# Engineering a nanobody against an Ottowia peptidoglycan-binding domain-containing protein

The target was a peptidoglycan-binding domain-containing protein from Ottowia.

Target sequence: MVTAPLPGRPEPAPVVAPARLTLRDAQTRLNGMGYDAGPADGVVGRRTAAALRAFQRDHGLPDSGRLDEATRQALTAPR

Starting nanobody, numbered sequentially along the chain: QVQLQESGGGLVQAGGSLRLSCAKSGRTLIILAMGWFRQAPGKEREFVAAIRWSSGKTNYADSVKGRFTILRDKGMNTAYLQMNSLEPEDTAVYYCAAYGLGPDGVSYSEFWGQGTQVTVSS

Predicted structure:
């Protein structure tokens, strides 16, 4: 049991939306999806920026190389 | 339910080779990529290699470049990791991962295998 509501309480709300994707999580997902982001260390280096640009281009986003809100959303719904 | 089954692990002497396989079965999944991660005792799980399913494009962790090759067989829904020139530092549990779209065609899904032990003795 990760966390269960106490008996007698209203049914819990739908699962809380996950916290915003961290840079480290994004690096891990980029690597696993075949975009070379380098080590998943939470730091934007050259490889991470290049991987972000490649991912952004493949998903029709401006290829800024930054983990912006649109890119976070696309990393959770790949296209 | 999606299942990933790893095989090919074992004990090998330094300098030797092993080939891991990871076969996807079960529920339909639009596979976007498959890859391998590994975890040595007392360490965090680390990325090893990945292959984009449609294009076949690969990427590798720096520590394995030139020694490991990831391959895929789209017809068998299987990824392979050919590991050559193995070193004791490659000793770890190797986990297969698959990334894809679920039945709604938009939700990201990731699945993990149970892991296969690779032990490299000096």
């Amino acid at each position: 049991m990760v966390t269960a509501p106490l008996p007698g309480r209203p049914e819990p709300a739908p699962v809380v939306a996950p916290a915003r994707l961290t840079l480290r999580d994004a690096q891990t997902r980029l690597n696993g999806m075949g975009y070379d982001a380098g080590p998943a260390d939470g730091v934007v280096g050259r490889r991470t920026a290049a991987a972000l640009r490649a991912f952004q281009r493949d998903h029709g986003l401006p290829d800024s190389g930054r983990l912006d809100e649109a890119t976070r959303q696309a990393l959770t719904a790949p296209r | 339910q999606v299942q990933l089954q790893e095989s090919g692990g074992g004990l090998v002497q330094a300098g030797g080779s092993l080939r891991l396989s990871c076969a996807k079965s079960g529920r339909t999944l639009i596979i976007l990529a498959m890859g391998w991660f590994r975890q040595a005792p007392g360490k965090e799980r680390e990325f090893v290699a990945a292959i984009r399913w449609s294009s076949g494009k690969t990427n590798y962790a720096d520590s394995v470049k030139g020694r490991f090759t990831i391959l895929r067989d789209k017809g068998m829904n299987t990824a392979y990791l050919q590991m050559n020139s193995l070193e004791p530092e490659d000793t770890a549990v190797y986990y297969c991962a698959a990334y894809g779209l679920g039945p709604d065609g938009v939700s990201y899904s990731e699945f993990w295998g149970q892991g296969t032990q690779v032990t490299v003795s000096s």

All structures and binding outcomes described here were predicted by computer, not measured.

## CDR2 and CDR3 around target residues 31 to 36

The first candidate carried Y99D in the nanobody's CDR3 and was predicted to be severely damaging. Y99 had rested against target G32, and with aspartate in its place no reliable complex could be modelled. Glycine leaves the backbone exposed for a broad ring to cover, a role that a short, charged side chain probably could not fill.

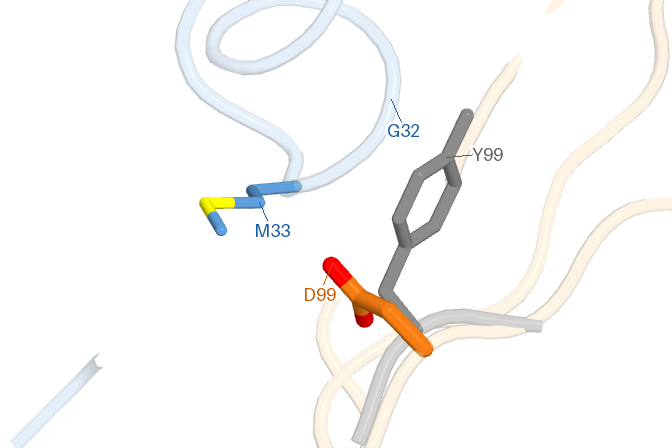
Y99D laid onto the parent pose near target G32 and M33, with the old side chain gray, the new one orange and target residues blue. Here and below, any dashes link polar atoms that lie close in one sampled model; a bond that most other predictions lack is treated as absent in the text.

R52I, in CDR2, was predicted to be very harmful. The arginine had donated a hydrogen bond to the backbone of target G34, lain against G34 and Y35, and formed a salt bridge with D58. Isoleucine can supply neither polar interaction, which may explain why this candidate had no well-defined position on the target.

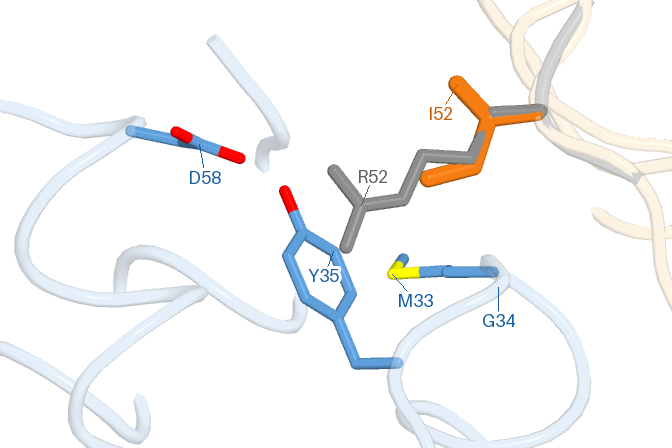
R52I overlaid on the parent pose, with target M33, G34, Y35 and D58.

Combining R52E with Y108M was also predicted to do great damage. Glutamate put a negative charge where R52 had paired with target D58, while methionine replaced a CDR3 ring that touched target M33. No convincing complex emerged. Losing the arginine could have been enough, so the result said little about methionine at position 108.

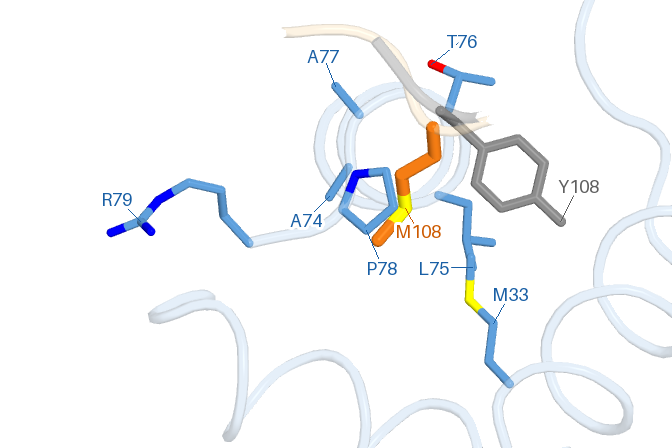
Y108M on the parent pose, beside target M33 and A74 through R79.

The next candidate paired N59L with V106S, and the combination was predicted to be helpful. Leucine kept the asparagine's contacts with target G34 and D36 and also reached N31, whereas position 106 made no consistent contact before or after. Elsewhere, binder S107 met target P78, binder E110 met target R29, and binder K65 no longer sat near the like charge of target R47. Better packing at 59 or a resettled CDR3 could have been responsible. Both mutations were carried forward into the parent sequence.

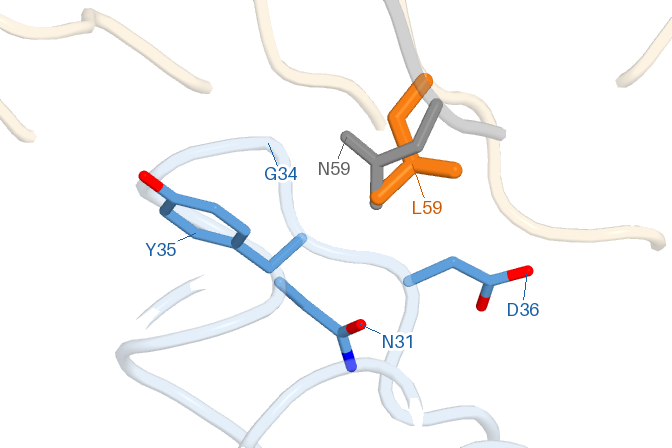
N59L beside target N31, G34, Y35 and D36.

## Side chains facing target R29 through G34

L32E together with E110V was predicted to be highly damaging. Binder L32, in CDR1, had only grazed target M33, but E110 had lain against target R29 and formed a salt bridge with it. The candidate could not be placed with confidence. Valine removed the charge pairing and glutamate brought a charge near a nonpolar side chain, either of which might have been costly.

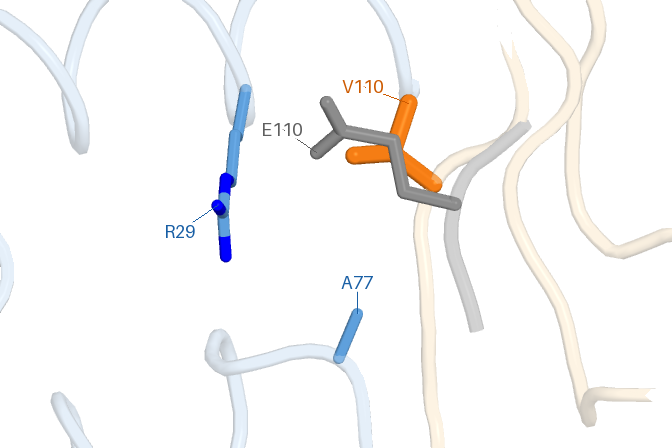
E110V superimposed on the parent pose near target R29 and A77.

Great harm was predicted for A33V with Y99I. In the parent sequence, A33 touched target M33, and Y99 spread across target R29, G32 and M33. The branched replacements may have crowded the first site and left the second poorly covered, although there was no dependable model in which to check this.

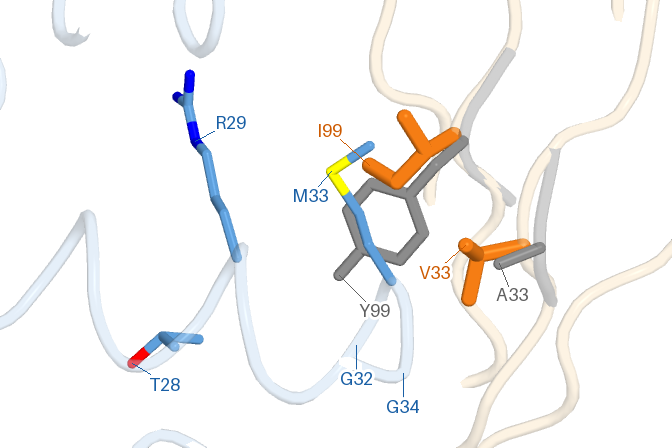
Y99I and A33V on the parent pose, with target T28, R29 and G32 through G34.

The candidate bearing R52W and E110M was predicted to suffer severe damage. Binder R52 had hydrogen-bonded to the backbone of target G34, and E110 had paired with target R29. Both replacements offered ample nonpolar surface, yet no clear binding arrangement was found, suggesting that bulk could not stand in for at least one of these polar interactions.

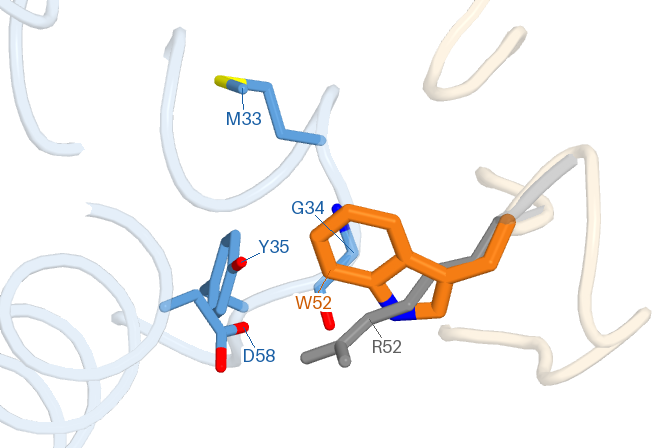
R52W laid onto the parent pose beside target M33, G34, Y35 and D58.

On its own, E110R was predicted to be harmful. The new arginine still lay against target R29, but a salt bridge had become a meeting of two positive charges. Binder Y108 gained a backbone hydrogen bond with target A77, while S107 lost its contact with target P78. Because packing against R29 survived, the charge reversal was the likeliest cause, and the parent sequence kept E110.

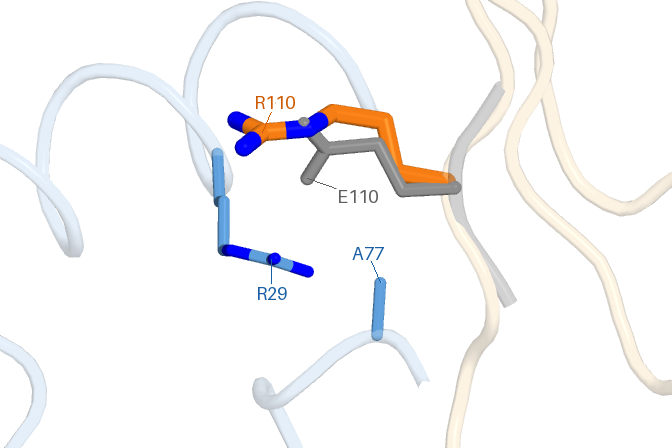
E110R next to target R29 and A77.

M34L and A50N, introduced together, were predicted to be strongly damaging. Binder M34 had only brushed target G32, whereas A50 sat directly against it. Asparagine may have been too large and polar for so close an approach. Position 34 usually points into a nanobody's core, however, so a disturbed CDR1 could also explain the lack of a credible complex.

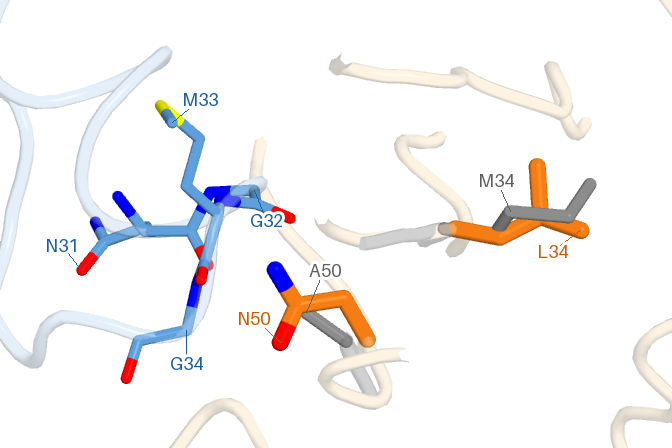
A50N and M34L overlaid on the parent pose, with target N31 through G34.

## The CDR2 flank and the CDR3 contact surface

Pairing L59F with E110D was predicted to be very harmful. L59 had fitted against target N31, G34 and D36, and E110 had reached target R29. Phenylalanine is bulkier than leucine, while aspartate keeps the charge of glutamate on a shorter arm. The candidate had no settled placement, so side-chain dimensions probably mattered at one or both sites.

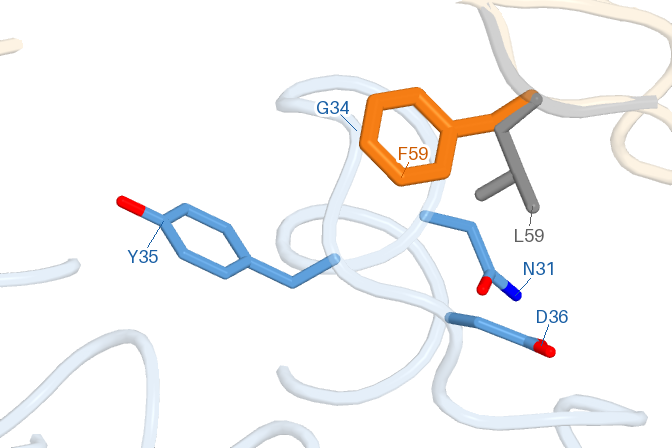
L59F on the parent pose among target N31, G34, Y35 and D36.

For R52I combined with Y108I, the prediction was again one of severe damage. The parent's R52 had engaged target G34 and Y35, and its Y108 had touched target R29, M33, L75 and T76. R52I alone had already left the starting design without a reliable complex, so the same result here was no evidence against a branched residue at 108.

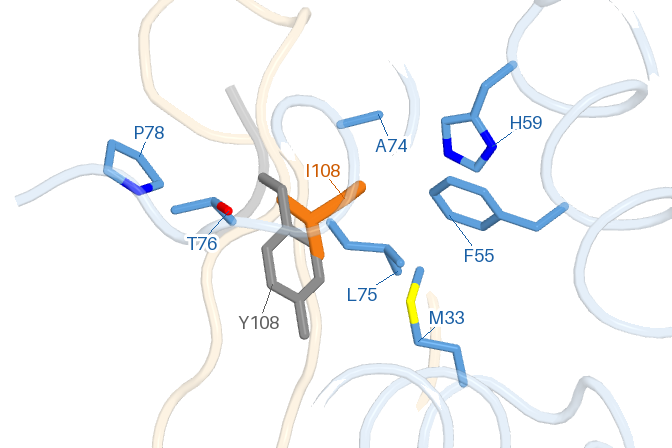
Y108I superimposed on the parent pose, near target residues including M33, F55 and L75.

Y99Q with E110F was predicted to be highly harmful. Glutamine took away the ring that covered target R29, G32 and M33, and phenylalanine took away the charge that complemented R29. No trustworthy structure resulted. An aromatic ring at 110 apparently could not make up for these losses.

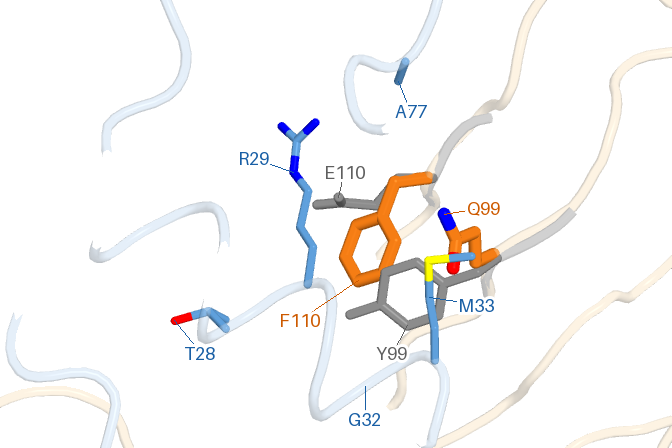
Y99Q and E110F on the parent pose, with target T28, R29, G32, M33 and A77.

Another candidate joined R52W to Y108R, a pairing predicted to be deeply damaging. Tryptophan displaced the arginine that bonded to target G34, and position 108 acquired a positive charge where tyrosine had touched target R29, M33 and L75. That partly nonpolar, partly positive setting might disfavor arginine. However, every earlier replacement of R52 had likewise left the binding geometry uncertain.

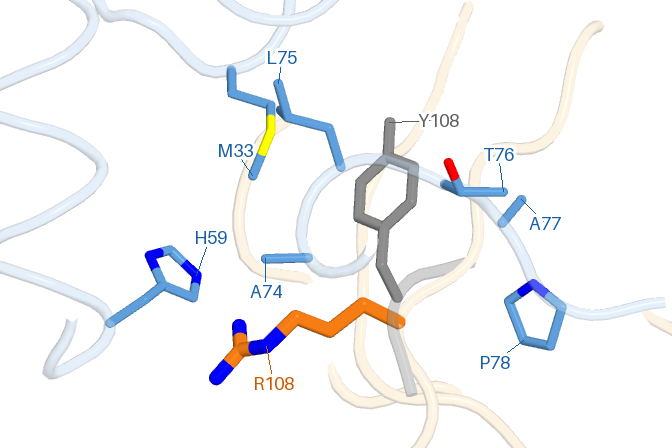
Y108R laid onto the parent pose near target M33, H59 and A74 through P78.

L59M plus Y108G was predicted to cause great harm. Methionine put a more flexible chain where leucine had met target N31, G34 and D36, and glycine removed the side chain that had leaned on target M33 and L75. Lost packing and a looser CDR3 were plausible reasons why no firm complex appeared, though neither mutation was tested alone.

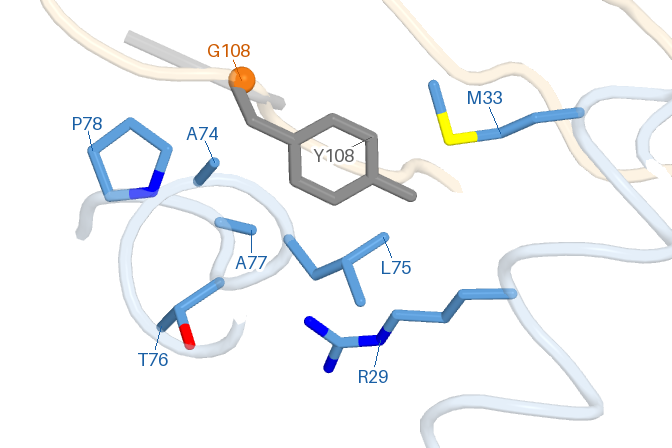
Y108G overlaid on the parent pose, with target R29, M33 and A74 through P78.

The single mutation Y108Q was predicted to be advantageous. Tyrosine had touched target R29, M33, L75 and T76, whereas glutamine retained only M33. These contacts did not explain the gain, but the result showed that the modelled interface needed no aromatic ring here. Q108 joined L59 and S106 in the parent sequence.

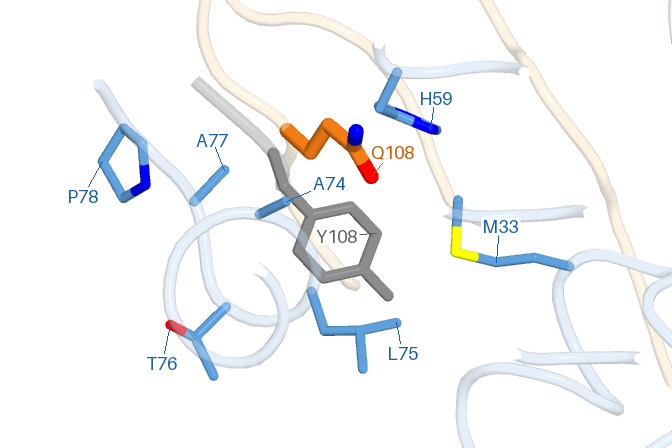
Y108Q beside target M33, H59 and A74 through P78.

L59V and Y99R together were predicted to be very damaging. Valine shortened the side chain that reached target N31, G34 and D36. Arginine replaced the ring lying on target G32 and M33 and may also have been repelled by target R29 nearby. The candidate had no reliable orientation, as with each earlier one lacking Y99.

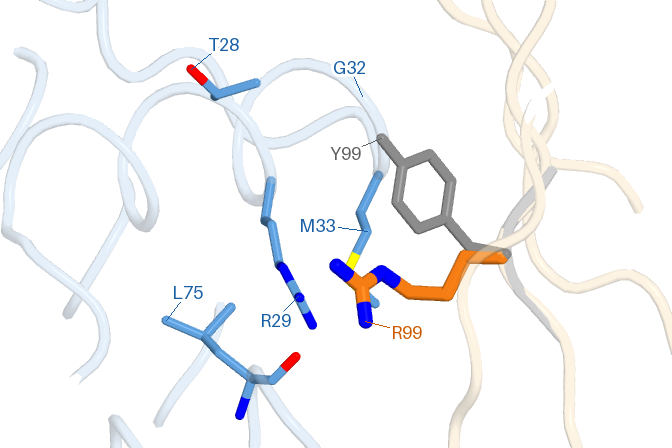
Y99R on the parent pose, with target T28, R29, G32, M33 and L75.

Severe harm was also predicted when L32I accompanied Y99I. Binder L32 had made only glancing contact with target M33, while Y99 had covered both G32 and M33. Since L32I was a conservative exchange at a marginal contact, loss of the flat tyrosine ring seemed the more likely reason that a convincing complex could not be built.

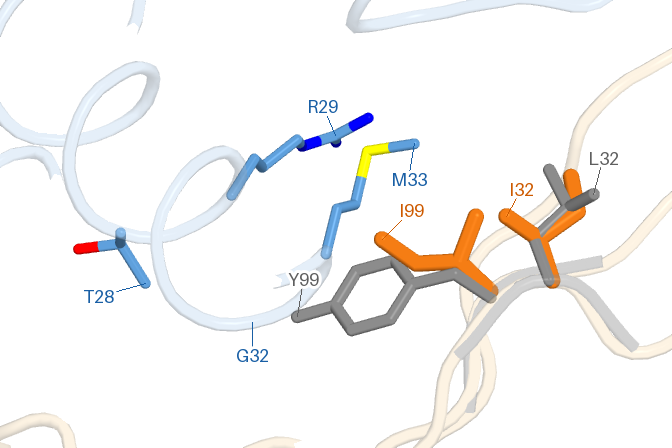
Y99I and L32I superimposed on the parent pose near target T28, R29, G32 and M33.

S106D combined with Q108V was predicted to be highly advantageous. Where glutamine had touched only target M33, valine nestled against M33, F55 and L75, and its backbone formed hydrogen bonds with the backbones of target A74 and A77. Neighboring binder S107 gained a contact with target A74. Position 106 stayed peripheral, with serine skimming target R79 and aspartate skimming H59 and A74.

Valine is compact, nonpolar and inclined toward an extended backbone, so it may have both filled the hydrophobic patch and aligned the two chains. The contacts pointed to position 108, but a contribution from D106 could not be excluded. Both mutations were kept.

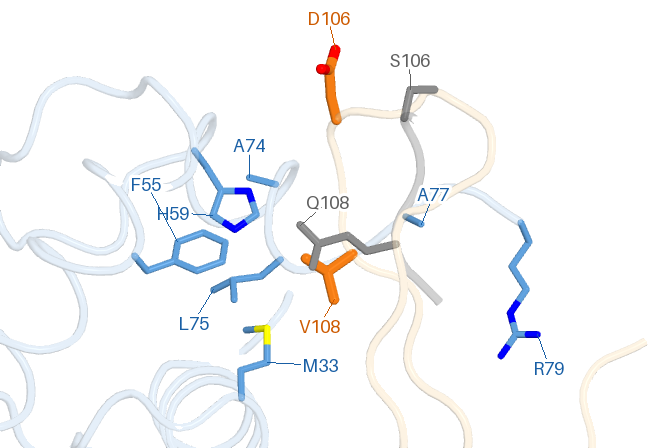
Q108V and S106D with target M33, F55, H59, A74, L75, A77 and R79.

## The interface as a whole

This last candidate was the best overall. It differed from the starting nanobody by N59L, V106D and Y108V, which together were predicted to be very helpful, and its interface was modelled with confidence.

Final sequence: QVQLQESGGGLVQAGGSLRLSCAKSGRTLIILAMGWFRQAPGKEREFVAAIRWSSGKTLYADSVKGRFTILRDKGMNTAYLQMNSLEPEDTAVYYCAAYGLGPDGDSVSEFWGQGTQVTVSS

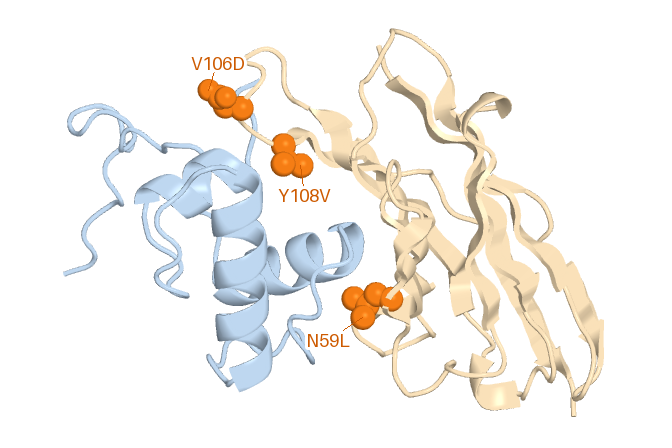
The whole final complex, with the target pale blue, the binder pale orange and side chains that differ from the start shown as orange spheres.

The predictions favored a binder that closely covered target G32, M33 and G34. The small side chains of A33 and A50 and the rings of F37, F47 and Y99 formed much of this surface, while R52 bonded to the backbone of target G34 and paired with D58. Single mutations supported keeping tyrosine at 99, arginine at 52 and glutamate at 110, opposite target R29. The alanines were changed only alongside other residues, and the framework contacts, including a salt bridge from E44 to target R24, went untested.

On either side of this center, the favored design had leucine at 59, against target N31, G34 and D36, and valine at 108, against target M33, F55 and L75, with its backbone bonded to A74 and A77. Each arrived with a mutation at 106, which ended as a peripheral aspartate. The predictions argued against replacing R52 or Y99, against a positive charge facing target R29 and, less certainly, against enlarging A33 or A50.